How do you hold on to a sheet that is greasy in the middle and charged around the edges? That was the problem posed by our target, a DUF5680 domain-containing protein from Enterobacterales. Its strands offered isoleucine, leucine and tyrosine side chains, bordered by polar groups that are costly to bury without a partner.

The target's sequence was: MIPFLVEANHFLYSHPDNVIIKNSPNGDMQLIEYCRGEYIYRNYYIGYRKVNGIILVLKNKKPIWIMTYEGGVSNIDTSDGHVNSINKFVRQNLARSTIIQAIRGPSEFHTDKMSYRNRFFGSINKFNGIETVTGEGKVIIYTLMYSGSNVII

We started from this helical minibinder of 67 residues: MSEYRALLAVLQRLLRRVRRSGGNDEQQIEFVRSLLRYIRKRAPDDPDIRSIVSDAERELDEIERRR

In silico complex, binder last:
């Protein structure tokens, strides 16, 4: 499963053209999907400034792993352009996930303008964590909390 | 079918959080309602799924009415 999560993250978040968002006909729930062999990754979410979502991994059409997440851009007054650049930076960090840090992005990644951090607690089978982006002046401009586990049927 | 039961389990946990917050988290309420609409439209015609969805919608309506 871990190699599949890393593969899904790299495929979905390294190239914008790889993301095909499948909307409900009613238009409020968004679905991002990646499939390879017996594995399916599904991300069900709403929002763009503030997001809530669920990621499922299925093996042979059965859920085996689940993560819920919630968070987003910290300041309600942030411009749409700035929100888009923060979200792009986060996606770029998801594309930097590894076998060792497969949940969200790496523990840290720094540029001149923004720094990404991801603190993971537990194991792939039962975990929680928090990812943040800091901007100029080391001000937190994005926070996302997540938790998940394997699925026991 | 297993997918929808996994989503329902998350939904029930989220609904308990909404209840404890007294309905003050509008983003979380929106997410739960979006999940219910998704499940209602996509899930197989299963009486258990229909019952859980209907009960959850009724509970949300009551929570929002009281706040």
């Amino acid at each position: 499963m871990i190699p599949f999560l890393v593969e899904a993250n790299h495929f979905l978040y390294s190239h914008p053209d790889n993301v095909i968002i499948k909307n409900s006909p009613n238009g409020d729930m968004q679905l991002i999907e990646y499939c390879r062999g017996e594995y399916i990754y599904r991300n069900y979410y709403i929002g763009y400034r503030k997001v809530n979502g669920i990621i499922l991994v299925l093996k042979n059409k059965k859920p085996i792993w689940i993560m819920t997440y919630e968070g987003g851009v910290s300041n309600i007054d942030t411009s749409d352009g700035h929100v888009n650049s923060i979200n792009k930076f986060v996606r770029q960090n998801l594309a930097r996930s590894t076998i060792i840090q497969a949940i969200r992005g790496p523990s840290e990644f720094h540029t001149d303008k923004m720094s990404y951090r991801n603190r993971f607690f537990g194991s792939i089978n039962k975990f929680n964590g928090i990812e943040t982006v800091t901007g100029e002046g080391k001000v937190i401009i994005y926070t996302l909390m997540y938790s998940g586990s394997n699925v026991i049927i | 079918m297993s997918e929808y039961r996994a989503l329902l389990a998350v939904l029930q946990r989220l609904l308990r959080r909404v209840r404890r917050s007294g309905g003050n988290d509008e983003q979380q309420i929106e997410f739960v309602r979006s999940l219910l609409r998704y499940i209602r439209k996509r899930a197989p015609d299963d009486p258990d799924i229909r019952s859980i969805v209907s009960d959850a919608e009724r509970e949300l309506d009551e929570i929002e009415r009281r706040r």

The structures and binding effects all came from computation, and experiment might contradict them.

The first candidate changed glutamate 30 to arginine and phenylalanine 31 to histidine, on the binder's second helix, and was predicted to be neutral. Arginine still leaned on the target's Ile46. Histidine kept most of the old ring's neighbours, giving up the target's Met29 but hydrogen bonding to its Tyr44 backbone, perhaps an even exchange. The starting design remained the running best.

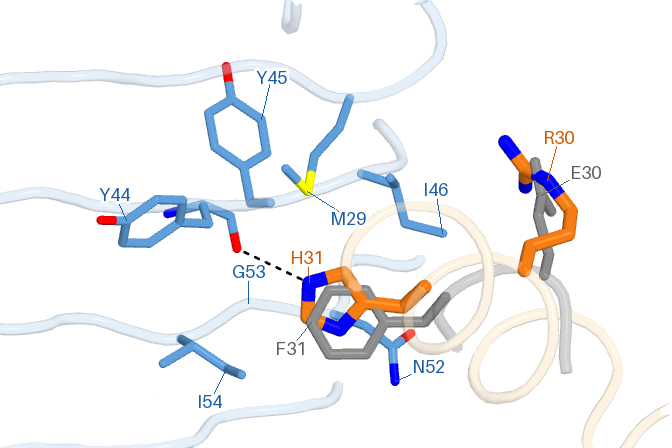
Phenylalanine 31 to histidine and glutamate 30 to arginine near the target's Tyr44, Ile46 and Ile54, with old side chains gray, new ones orange and target residues blue. Dashes in these pictures mark polar contacts in a single prediction; the text counts only contacts that most of the models share.

Glutamate 3 to alanine, on the first helix, with leucine 35 to glutamate, on the second, was predicted to be severely deleterious. No reliable bound structure emerged. Alanine could not replace the salt bridge to the target's Arg42 or the hydrogen bond to its Tyr44, while a charge replaced a leucine that had touched its Met29 and Ile54. Either could have been responsible.

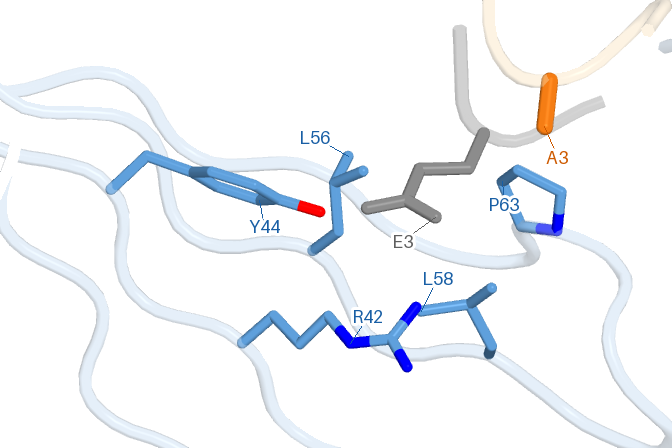
Glutamate 3 to alanine, overlaid on the earlier pose beside the target's Arg42 and Tyr44.

With glutamate 3 to lysine and phenylalanine 31 to isoleucine, predicted affinity decreased sharply. Again the model could not place the binder with confidence. Lysine would presumably repel the target's Arg42, and branched isoleucine might fit poorly where a flat ring had lain over its Asn52, Gly53 and Ile54.

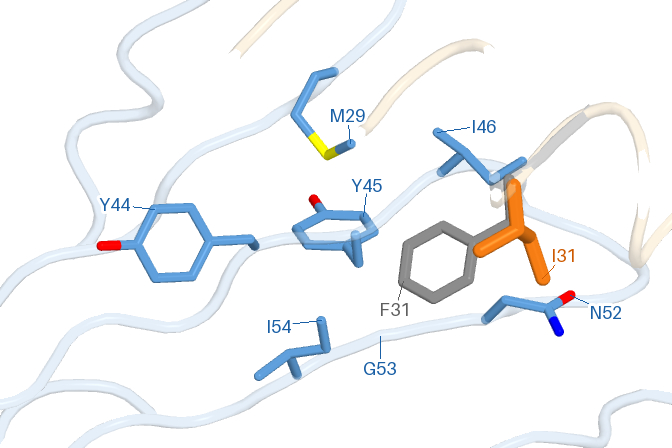
Phenylalanine 31 to isoleucine, superimposed on the earlier pose by the target's Ile46, Gly53 and Ile54.

Next came glutamine 27 to methionine and serine 34 to glycine, both on the second helix, which were predicted to diminish binding. Methionine touched the target's Ile46, Lys50 and Val51, but lost glutamine's hydrogen bonds to the Lys50 backbone and Asn52. Glycine gave up a hydrogen bond to the target's Asp28 and may have loosened the helix.

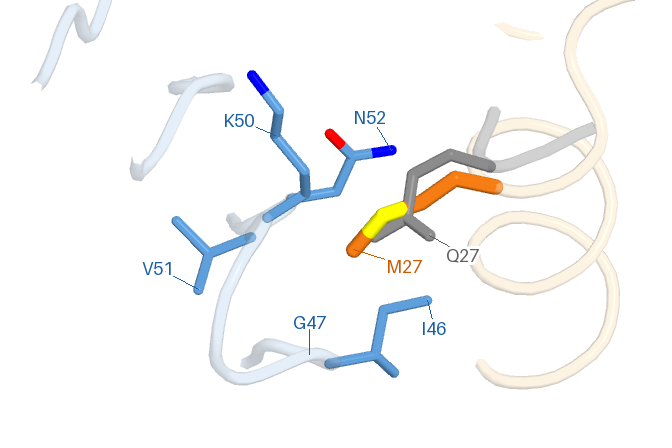
Glutamine 27 to methionine among the target's Ile46, Lys50, Val51 and Asn52.

A candidate carrying serine 2 to glutamate, ahead of the first helix, and glutamine 27 to leucine was predicted to bind worse. Glutamate settled against the target's Lys62 and Pro63. Leucine, like methionine, replaced hydrogen bonds with nonpolar contact, suggesting that this spot preferred an amide.

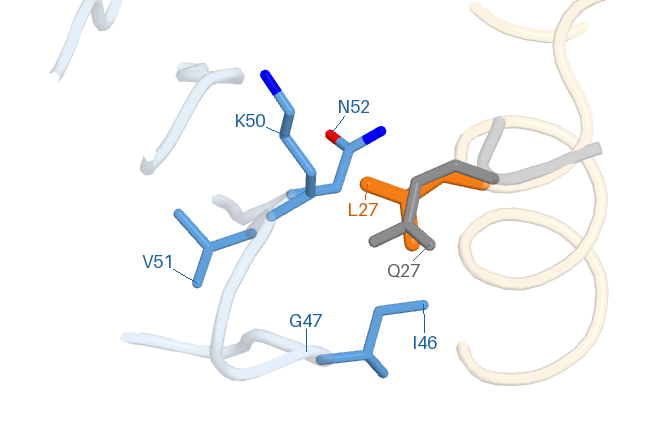
Glutamine 27 to leucine beside the target's Lys50 and Asn52.

Phenylalanine 31 to tyrosine, together with tyrosine 38 to lysine further along that helix, was predicted to be very harmful. The binding mode became uncertain. The added hydroxyl may have lacked room, or lysine may have been a poor substitute for a ring resting on the target's Met29 and Tyr44.

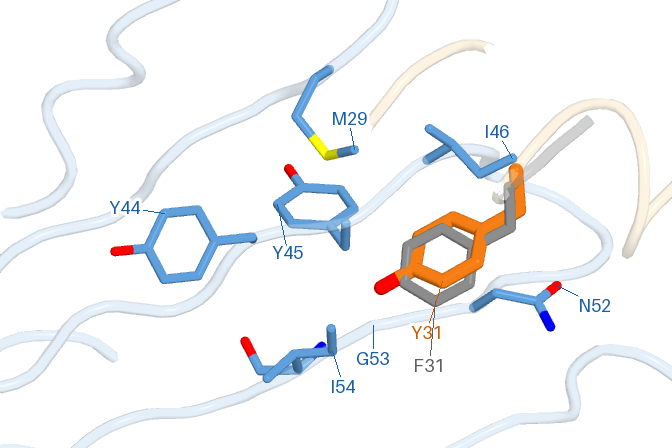
Phenylalanine 31 to tyrosine, placed on the earlier pose near the target's Tyr44, Asn52 and Ile54.

On the first helix, leucine 7 to tyrosine and arginine 17 to tyrosine were predicted to diminish binding greatly. The binder's Tyr7 met the target's Tyr44, Ile54 and Leu56, just as leucine had, but its bulk may have disturbed the fit. The binder's Tyr17 traded a salt bridge with the target's Glu70 for a hydrogen bond to its Ser147.

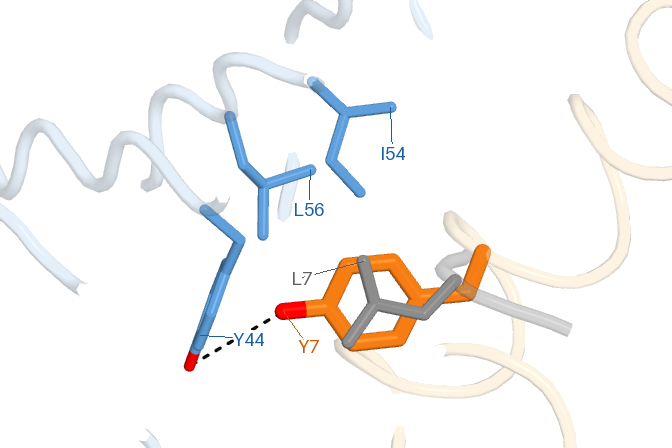
Leucine 7 to tyrosine against the target's Tyr44, Ile54 and Leu56.

Valine 10 to aspartate on the first helix and arginine 37 to tyrosine on the second gave a candidate predicted to bind far worse. It had no dependable pose. Valine had sat on the target's Ile54, Ile66 and Thr68, where burying a carboxylate would probably be expensive, and tyrosine could not maintain the salt bridge to its Asp28.

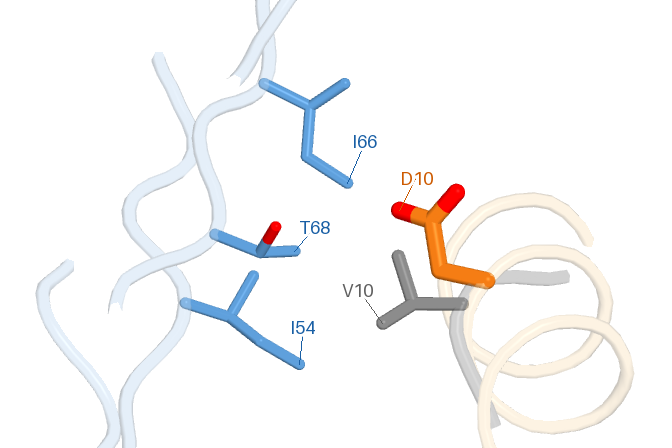
Valine 10 to aspartate, laid onto the earlier pose over the target's Ile54, Ile66 and Thr68.

Alanine 6 to valine and valine 10 to alanine, a helical turn apart, were predicted to be beneficial. The binder's Val6 kept contact with the target's Pro63 and reached its Val151, while the binder's Ala10 only grazed the target's Ile54 and Ile66. Shifting nonpolar bulk may have seated the helix better, though neither edit was tested alone. This became the running best.

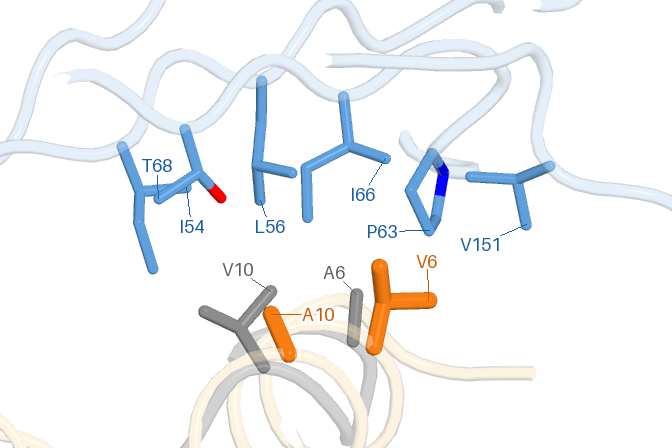
Alanine 6 to valine and valine 10 to alanine near the target's Ile54, Pro63, Ile66 and Val151.

On that background, glutamate 3 to tryptophan with arginine 17 to asparagine decreased predicted affinity. Tryptophan merely brushed the target's Pro63, and asparagine found no lasting partner. The salt bridges to the target's Arg42 and Glu70 both disappeared, a plausible cause.

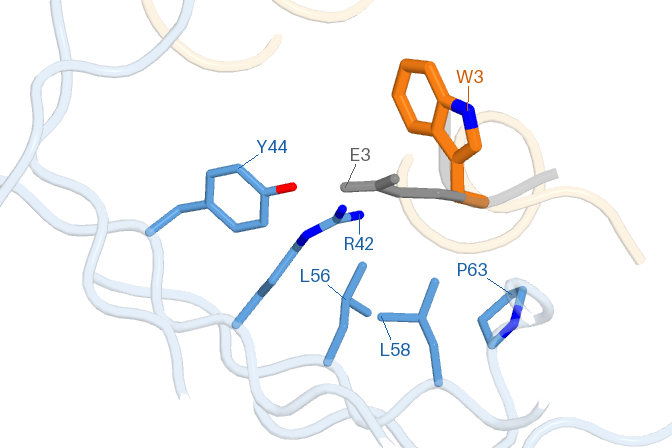
Glutamate 3 to tryptophan near the target's Arg42, Tyr44 and Pro63.

Serine 34 to alanine and leucine 35 to methionine, neighbours on the second helix, were predicted to boost binding. Alanine, which generally favors helices, lay against the target's Asp28 and Met29. Flexible methionine retained leucine's contact with that Met29 and extended to the target's Tyr44. Closer nonpolar packing may explain the pair's gain, and both edits joined the running best.

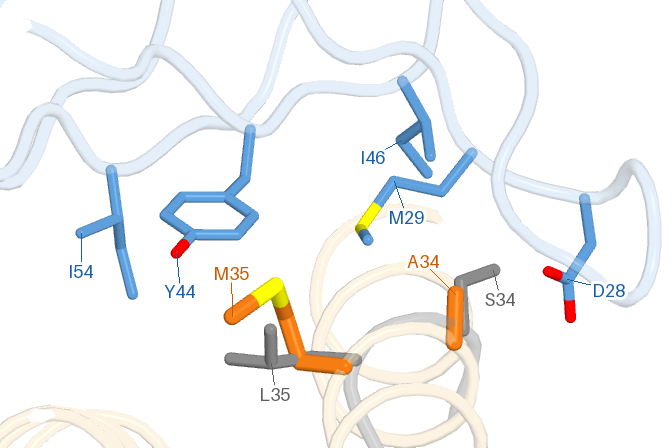
Serine 34 to alanine and leucine 35 to methionine beside the target's Asp28, Met29 and Tyr44.

Glutamate 3 to isoleucine, paired with leucine 7 to tryptophan, was predicted to be strongly deleterious. Isoleucine touched the target's Leu56 but forfeited the salt bridge to its Arg42. Tryptophan spread onto the target's Met29, while the binder's Phe31 lost contact with the target's Tyr44 and Tyr45, hinting again that a large ring at position 7 disturbed the fit.

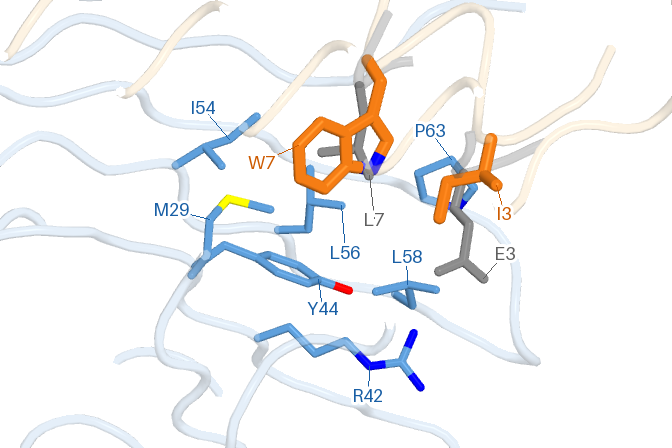
Leucine 7 to tryptophan and glutamate 3 to isoleucine around the target's Met29, Arg42, Tyr44 and Leu56.

Glutamine 28 to glycine on the second helix, plus serine 54 to alanine on the third, was predicted to be harmless. Glycine lost hydrogen bonds to the target's Asn52 and Glu70, so the contacts did not explain this tolerance. The binder's position 54 had no stable target contact either way. The running best stood.

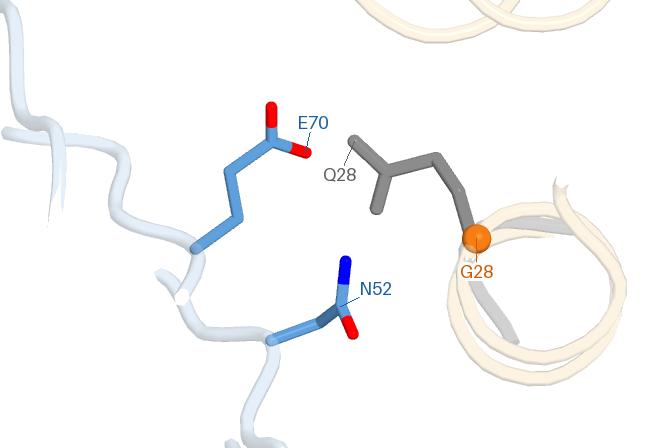
Glutamine 28 to glycine near the target's Asn52 and Glu70.

Predicted affinity was essentially unchanged by aspartate 55 to arginine and alanine 56 to leucine. These third-helix positions made no persistent contact with the target before or after, which probably explains why even a charge reversal passed unnoticed. Neither edit was kept.

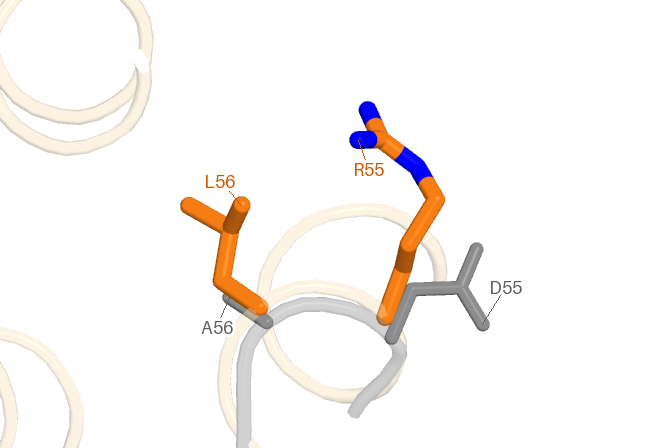
Aspartate 55 to arginine and alanine 56 to leucine, with no target residue near enough to draw.

Glutamine 27 to tryptophan and lysine 41 to arginine, toward opposite ends of the second helix, were predicted to be harmful. Tryptophan hydrogen bonded to the target's Asn52 through its backbone, but the bond to the target's Lys50 was gone. Arginine scarcely reached the target's Pro25 and lost lysine's hydrogen bond to its Asn26.

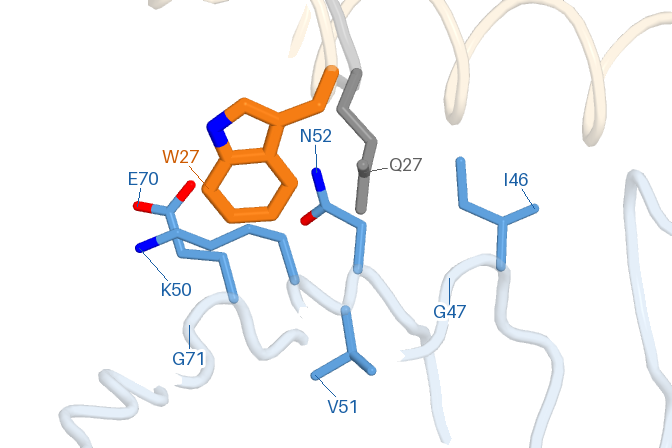
Glutamine 27 to tryptophan by the target's Ile46, Lys50 and Asn52.

Lysine 41 to histidine, with serine 51 to alanine on the third helix, was predicted to be neutral and was not adopted. The binder's position 51 stayed out of steady contact. Histidine rested on the target's Pro25 without bonding to its Asn26, so that bond seemed dispensable, pointing tentatively to tryptophan as the previous candidate's trouble.

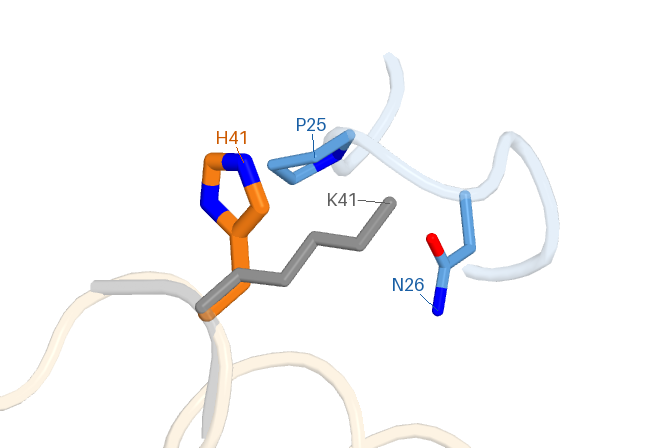
Lysine 41 to histidine beside the target's Pro25 and Asn26.

The best design overall thus carried alanine 6 to valine, valine 10 to alanine, serine 34 to alanine and leucine 35 to methionine. It had a confidently modelled interface and was predicted to bind far better than the start.

Its sequence was: MSEYRVLLAALQRLLRRVRRSGGNDEQQIEFVRAMLRYIRKRAPDDPDIRSIVSDAERELDEIERRR

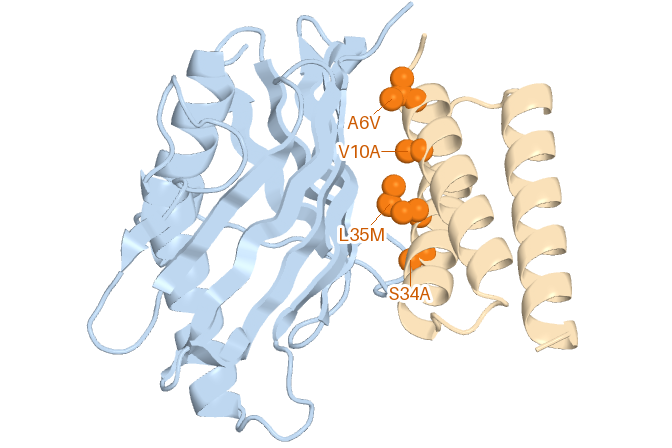
The final complex, with the target pale blue, the binder pale orange and side chains that differ from the start as orange spheres.

So what did this target want? Remembering that edits came in pairs, the predictions favored a nonpolar core of carefully limited size. On the binder's first helix, that meant valine at 6, leucine at 7 and alanine at 10, facing the target's Ile54, Leu56 and Pro63. On the second, it meant a compact ring at 31, alanine at 34, methionine at 35 and tyrosine at 38, covering the target's Met29, Tyr44 and Ile46.

Around that core, the predictions favored keeping the binder's Glu3, Arg17 and Arg37 opposite the target's Arg42, Glu70 and Asp28, respectively, and the binder's Gln27 bonded to the target's Lys50 backbone and Asn52. Binder positions 28, 30 and 41 and the sampled third-helix sites allowed some freedom. The things to avoid were large rings at 7, charges at 10 or 35, and greasy replacements for the polar partners at 3 and 27.